# Binding an FeoA domain-containing protein with an antibody Fv

The target is an FeoA domain-containing protein from Arsenicicoccus: MPSLEDRVPLGSAPLRAPARVVEVVAAAAPRRRLAELGLRPGAVVQARSRTSGGGRVVAVDGSRIALDRATVSGLIVELADAELADVELTDVEGSAR

The starting Fv, numbered sequentially along each chain, is: VH: EVQLQESGPSLVKPSQTLSLTCSVTGDSITSEAWSWIRKFPGNKLEYMGYISKSGGTYYHPSLKSRISITRDTSKNQHYLQLSSVTTEDTATYYCANGSLEYWGEGTLVTVSA VL: DIVLTQSPATLSVTPGDSVSLSCRASQSIETLLHWYQQKSHESPRLLIKYAQFLESGIPSRFSGSGSGTDFTLSINSVETEDFGMYFCQQSFQRPYTFGGGTKLEIK

The two are predicted to dock like this:
Amino acid sequence: MPSLEDRVPLGSAPLRAPARVVEVVAAAAPRRRLAELGLRPGAVVQARSRTSGGGRVVAVDGSRIALDRATVSGLIVELADAELADVELTDVEGSAR
Amino acid sequence: EVQLQESGPSLVKPSQTLSLTCSVTGDSITSEAWSWIRKFPGNKLEYMGYISKSGGTYYHPSLKSRISITRDTSKNQHYLQLSSVTTEDTATYYCANGSLEYWGEGTLVTVSA
Amino acid sequence: DIVLTQSPATLSVTPGDSVSLSCRASQSIETLLHWYQQKSHESPRLLIKYAQFLESGIPSRFSGSGSGTDFTLSINSVETEDFGMYFCQQSFQRPYTFGGGTKLEIK
């Protein structure tokens, strides 16, 4: 299991492990769309479940968002402790988008 | 721009402690983890360990009780100490950030009687 | 420890050739594989991170691919400044490990 402060693609982060986005590696238009969804450097996220094809359902900004494999491969995160994630993510319930 | 520079002695005698300093400019050392890596003769690279943003450390198991990585946040420096050196510790020593994106210039340390 | 095996050990090419360098991991490391260039008397320079993403400032003739255990660094049309050592490095599991290197040299 990656240590605290390790940087990994979100697609390689442990499920339910709190993480902070460090870098979004994507072309300008996809990067802008991800930022509109709250996926920008500094955001606290958590991979909740796997989707078929290697994607993830991700908790961010009180929402759950389904992201494909290509997207989660370019979302570079740093693992954070569970207490931080609980504070940032506790308003999100149950549905993939 | 983040810059890293190693400093310390280039020659150390067997059984002594090797002590190196990494000076960081362009960022605070508490904003990131900082690593030490060495390159042996023959182009073999070894990750030695790191000090985290919170001050916790990780050390390569083969270096276990001989290595210490510390920092002084007021000087924006972190340090490597490797005790009881032998000629097998002769290498070029690098400091880097935790993701190994930024590297210092490296310093050759020769261990010889 | 995770062993990274690079091949070939030496690759002799003429500027303008396109080449591929191989790195094979002893177990799956997913995409947590990074490529570095090191020229004589210089420190390592990150080229490719997370198997496929080009580091800022690296020429687009460099590309990376692979996941799991088999990884490739490709250089499309080698330039004279590209000669030197290339290392892969894994960050999947501590201790982080490096491959033994591939020397890219002029034919």

Every structure and binding outcome here is a prediction, with no experimental measurement behind it.

## Light CDR-L3 and the heavy-chain loops

Light R94→K, in CDR-L3, is predicted to leave the binder about as potent as before. Lysine keeps both of arginine's interactions, a hydrogen bond to target S3 and a salt bridge with target D6, so either positive side chain seems to serve. The starting design remains the running best.

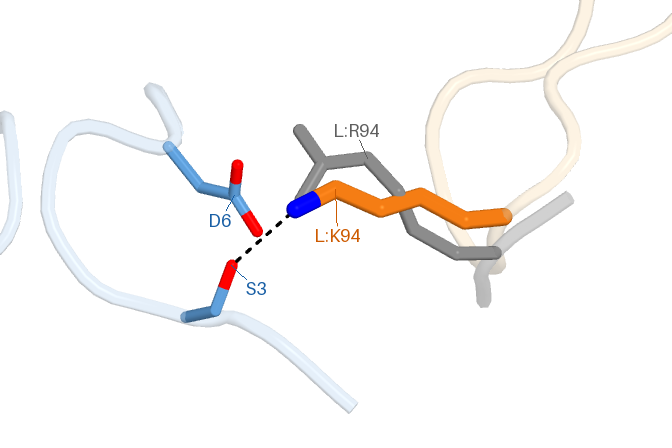
Light R94→K beside target S3 and D6, with the old side chain gray, the new one orange and target residues blue. These views use one predicted model apiece and draw its polar contacts as dashes; only those that persist from model to model count as bonds in the text.

Heavy E32→R/K53→R/S54→N with light R94→K greatly destabilizes the modelled complex. In the running best, heavy K53 in CDR-H2 rests against target E5, makes a backbone hydrogen bond to it and pairs with target E78. Heavy E32 and S54 only graze target R7 and E5, respectively. The variant has no reliable placement. Since light K94 is tolerated alone, suspicion falls on the heavy mutations as a group.

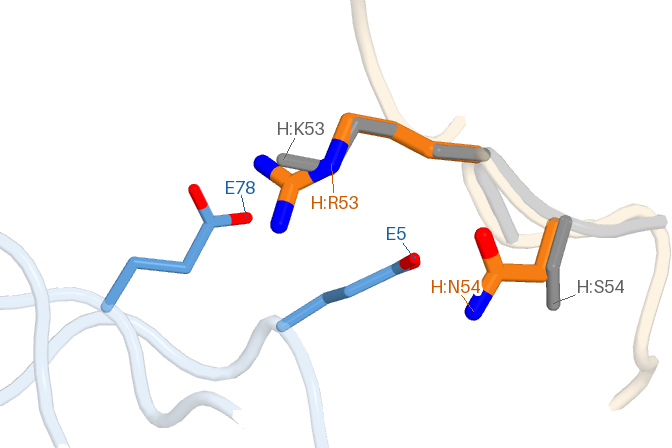
Heavy K53→R/S54→N near target E5 and E78, with the variant overlaid on the earlier pose.

The variant with heavy S52→I/E101→Y and light R94→K is predicted to be a far worse binder than the running best. Heavy S52 in CDR-H2 originally just brushes target E5, and heavy E101 in CDR-H3 has no lasting partner. Both replacements add bulk and one removes a charge, but such sparse contacts do not explain why the variant cannot be placed with confidence.

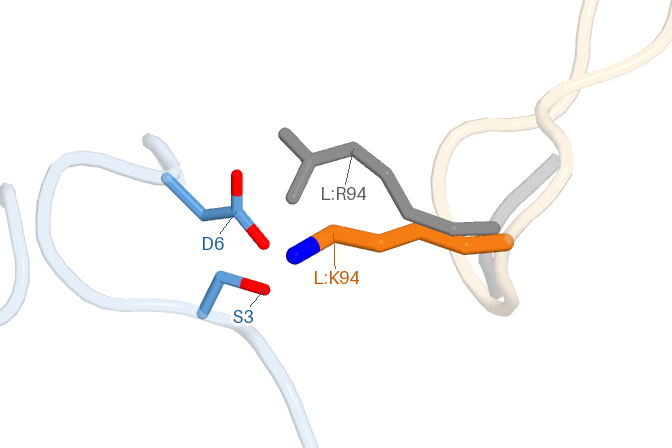
Light R94→K near target S3 and D6, with the variant overlaid on the earlier pose.

## Light CDR-L2 and heavy CDR-H2

Heavy K53→P with light Y50→L/F53→D renders the binder far less potent in the prediction. In the running best, light Y50 lies against target R7, V8, P9 and I76 and hydrogen-bonds to the R7 backbone, while light F53 covers target V25, S73 and G74. The variant docks differently: light L50 meets target R16 and R48, heavy P53 meets target V8 and S12, and light D53 has no steady partner. Losing two aromatic rings and the salt bridge to target E78 together plausibly undoes the original fit.

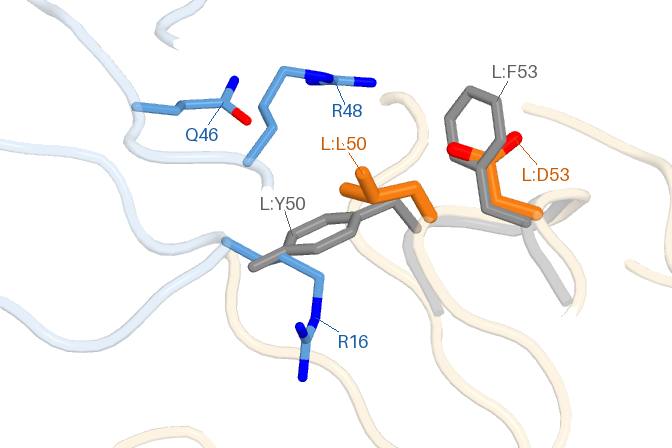
Light Y50→L/F53→D with target R16, Q46 and R48, the old binder overlaid on the new pose.

Heavy S52→I with light Y50→F/R94→K strongly destabilizes the computed complex, and no dependable pose emerges. Phenylalanine keeps the ring at light 50 but lacks the hydroxyl that can bond to the target R7 backbone, while isoleucine adds bulk beside target E5. Neither mutation is isolated here, and the fault may lie in the combination.

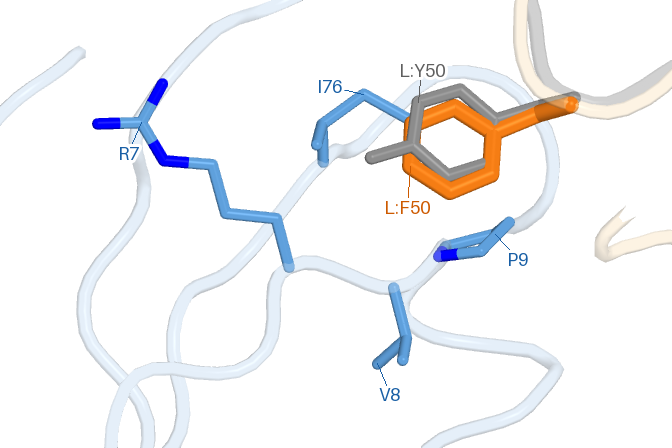
Light Y50→F among target R7, V8, P9 and I76, with the variant overlaid on the earlier pose.

## Charged side chains in CDR-L3, CDR-H1 and CDR-L1

The light R94→S variant is expected to bind far worse than the running best. Short, neutral serine cannot form the salt bridge with target D6 and may not reach target S3, and the binder's placement becomes uncertain. Because lysine is tolerated, this position appears to need a long, positive side chain.

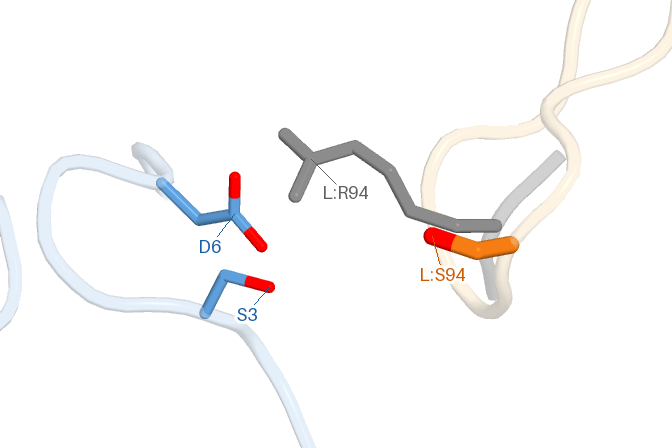
Light R94→S near target S3 and D6, with the variant overlaid on the earlier pose.

Heavy E32→V, in CDR-H1, lowers the binder's predicted potency. Glutamate makes a glancing contact with target R7, whereas valine makes no consistent contact. So small a loss hardly explains the result; a branched, nonpolar residue may simply suit this loop position less well than a polar one.

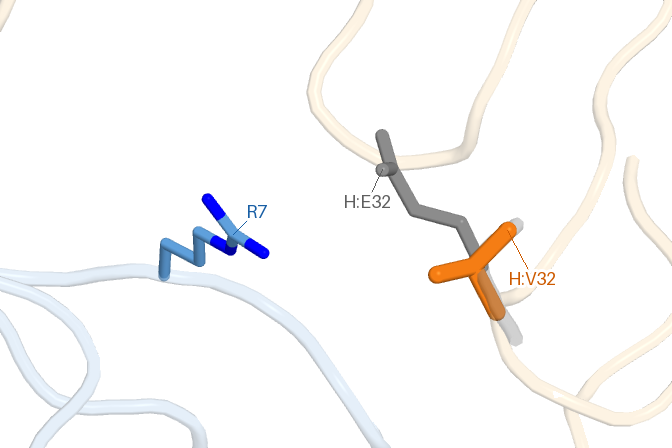
Heavy E32→V beside target R7.

Light E30→R, in CDR-L1, severely destabilizes the modelled complex. Glutamate hydrogen-bonds to S12 in a target helix, and with arginine the binder has no convincing pose. A longer, positive hydrogen-bond donor is probably a poor substitute for an acidic acceptor here.

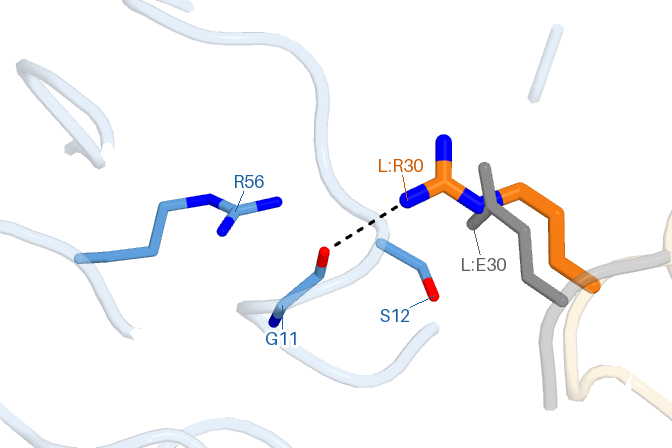
Light E30→R with target G11, S12 and R56.

## Around CDR-H2 and the target's acidic residues

The variant with heavy S52→D/K53→F and light E30→D/Q52→N is computed to be a far worse binder, with no trustworthy placement. Heavy F53 cannot keep the salt bridge to target E78, and heavy D52 would put a negative charge beside target E5. Both light mutations shorten a side chain, one bonded to target S12 and the other skimming target S73. Any of these could contribute.

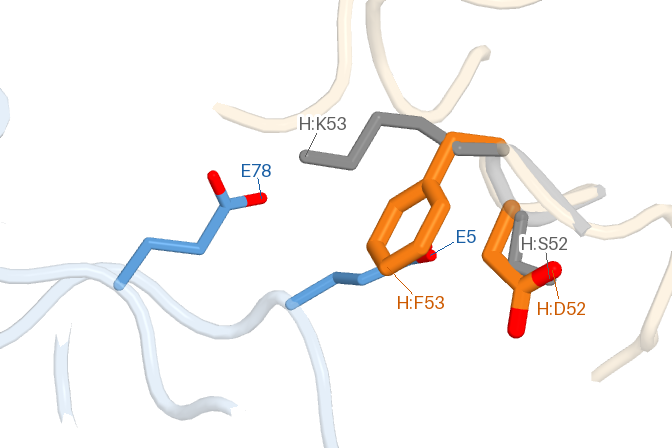
Heavy S52→D/K53→F near target E5 and E78, with the variant overlaid on the earlier pose.

Heavy S52→G makes the binder neither clearly more nor less potent in the prediction. Glycine brushes target E5 just as serine does, suggesting that the hydroxyl contributes little. The starting design is still the running best.

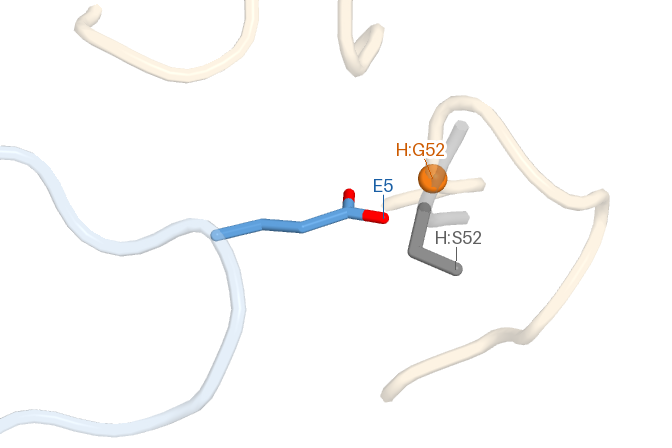
Heavy S52→G beside target E5.

Heavy E32→Q/S54→R with light Y50→F/R94→K stabilizes the predicted complex, and all four mutations are carried forward. Where heavy S54 only grazes target E5, arginine reaches a salt bridge with D81 in a target loop. Heavy Q32 gives up the faint contact with target R7. Light F50 loses the hydrogen bond but still lies against target R7, V8, P9 and I76, and light K94 here keeps only its bond to target S3. The new salt bridge is an attractive explanation, though no single mutation can take the credit.

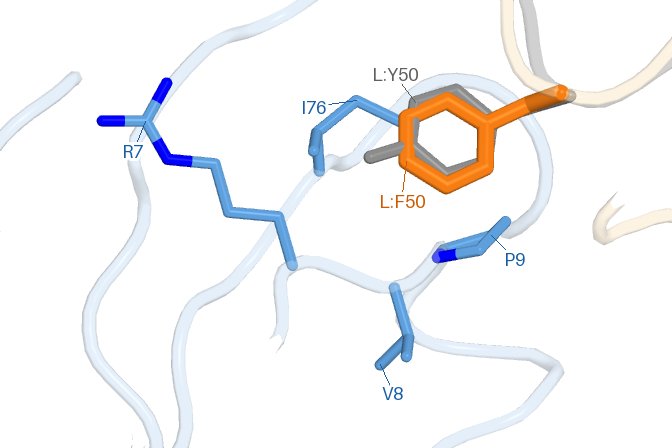
Light Y50→F among target R7, V8, P9 and I76.

The heavy R54→K variant is predicted to be about as good a binder as the new running best, which keeps its arginine. Lysine makes only marginal contact with target E5 and D81. Losing the salt bridge costs little, so a positive charge near these acids may matter more than one particular pairing.

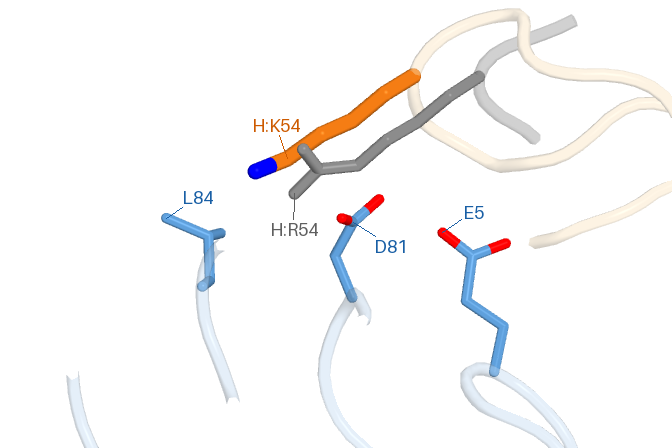
Heavy R54→K with target E5, D81 and L84.

## Both chains along the target's N-terminal segment

Heavy A33→Y/S52→N/E101→S with light Y96→R renders the modelled binder far less potent. Heavy Y33 presses on target E5, which alanine only skims, but heavy N52 loses the packing that serine now makes there. Heavy S101 drops a faint contact with target R7. Light R96 replaces a hydrogen bond to target D6 with a salt bridge. Nearby, light F92 and K94 gain packing against target P2 and S3, respectively, while light F92 loses its backbone bond to target M1. These mixed changes do not readily explain so large a decline.

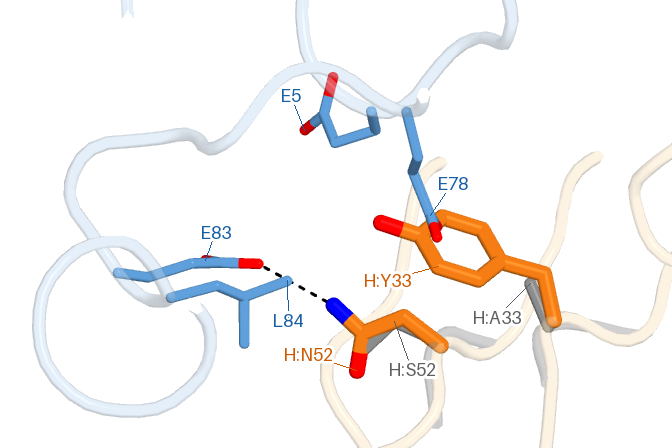
Heavy A33→Y/S52→N with target E5, E78, E83 and L84, the old binder overlaid on the new pose.

Heavy Y50→F/S52→T/K53→Q with light F53→V greatly destabilizes the computed complex and leaves its pose unresolved. In the running best, heavy Y50 grazes target S3 and heavy S52 sits against target E5. Heavy Q53 lacks the charge that pairs with target E78, and light V53 offers less surface to target V25, S73 and G74. These last two losses are plausible causes, but neither is tested alone.

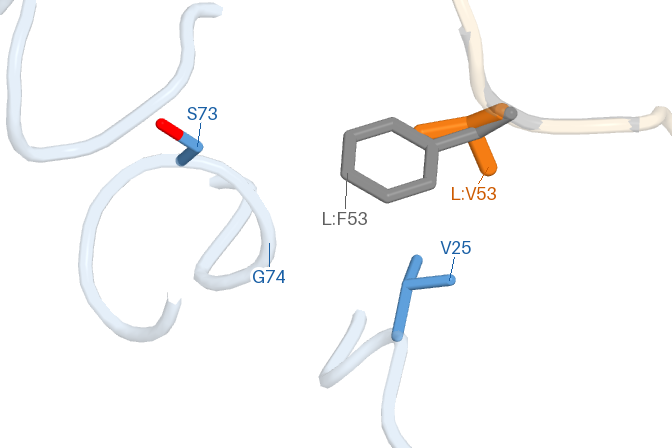
Light F53→V near target V25, S73 and G74, with the variant overlaid on the earlier pose.

The heavy S52→I variant is a better predicted binder and becomes the running best. Isoleucine keeps the contact with target E5 and extends to target L4, probably a good match for its nonpolar surface. Heavy Y50 gains a hydrogen bond to target D6 and heavy R54 a backbone hydrogen bond to target E5, although light F92 loses its backbone bond to target M1.

Context matters here. Heavy S52→I with light Y50→F/R94→K fares very badly on the starting design, yet the present variant differs from that one only by heavy E32→Q/S54→R.

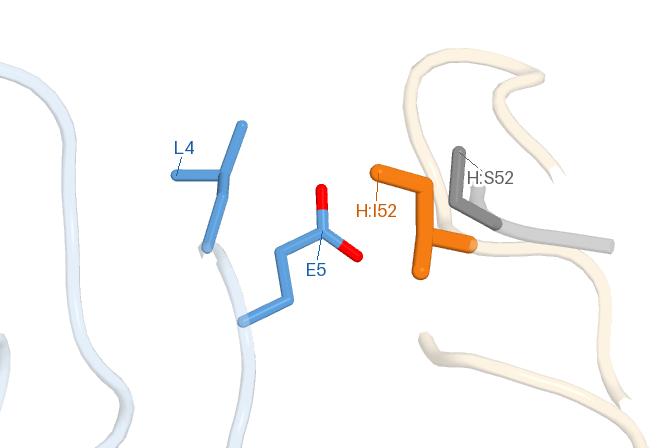
Heavy S52→I beside target L4 and E5.

Light L54→A/Q93→H/Y96→H renders the binder more potent in the prediction, and these mutations are kept. In CDR-L3, light H93 settles against target M1, where glutamine has no steady contact. Neighbouring light F92 regains its backbone-to-backbone bond with target M1 and packs against target P2. Light H96 only brushes target D6, giving up tyrosine's hydrogen bond, and light 54 has no lasting contact before or after. A closer fit around the target's N-terminus may explain the gain, which belongs to the three mutations together.

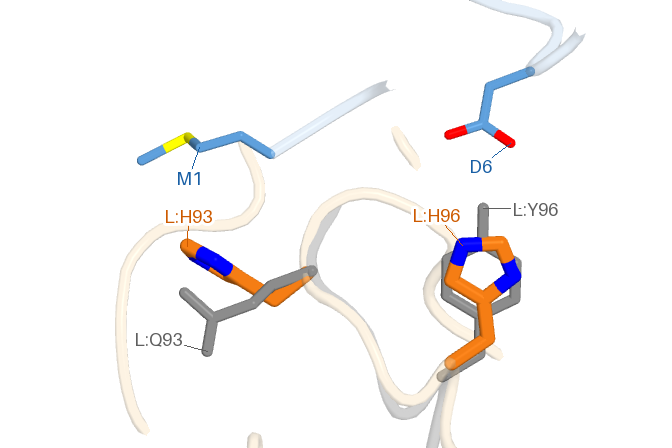
Light Q93→H/Y96→H with target M1 and D6.

## The whole interface

This last variant is the overall best, predicted to bind far better than the start, and its interface is modelled with confidence. It carries heavy E32→Q/S52→I/S54→R and light Y50→F/L54→A/Q93→H/R94→K/Y96→H.

Its sequence is: VH: EVQLQESGPSLVKPSQTLSLTCSVTGDSITSQAWSWIRKFPGNKLEYMGYIIKRGGTYYHPSLKSRISITRDTSKNQHYLQLSSVTTEDTATYYCANGSLEYWGEGTLVTVSA VL: DIVLTQSPATLSVTPGDSVSLSCRASQSIETLLHWYQQKSHESPRLLIKFAQFAESGIPSRFSGSGSGTDFTLSINSVETEDFGMYFCQQSFHKPHTFGGGTKLEIK

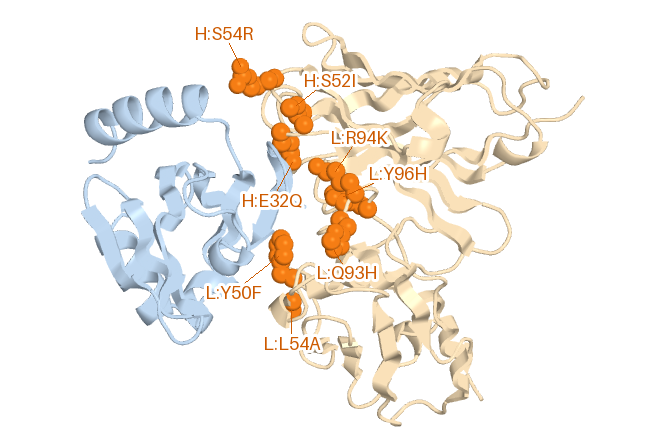
The final complex, with the target pale blue, the binder pale orange and side chains that differ from the start as orange spheres.

The predictions favor positive side chains facing the target's acids: lysine or arginine at light 94 for target D6, either of them at heavy 54 near target D81, and heavy K53 for target E78. Light E30 supplies an acceptor for target S12. The final model also pairs light K49 with target E23, heavy E101 with target R7 and heavy Y50 with target D6, although no variant isolates these contacts.

They also favor aromatic rings at light 50 and 53, covering the target patches around V8 and V25, with light L32 alongside on target V8 and P9. At the target's N-terminus, light F92 and H93 lie against M1, and nonpolar heavy I52 reaches target L4, a benefit seen only with heavy Q32 and R54 present.

The predictions argue against serine at light 94, arginine at light 30 and valine at heavy 32. They also disfavor every tested combination that replaces heavy K53 or light F53, even one that keeps the positive charge at heavy 53.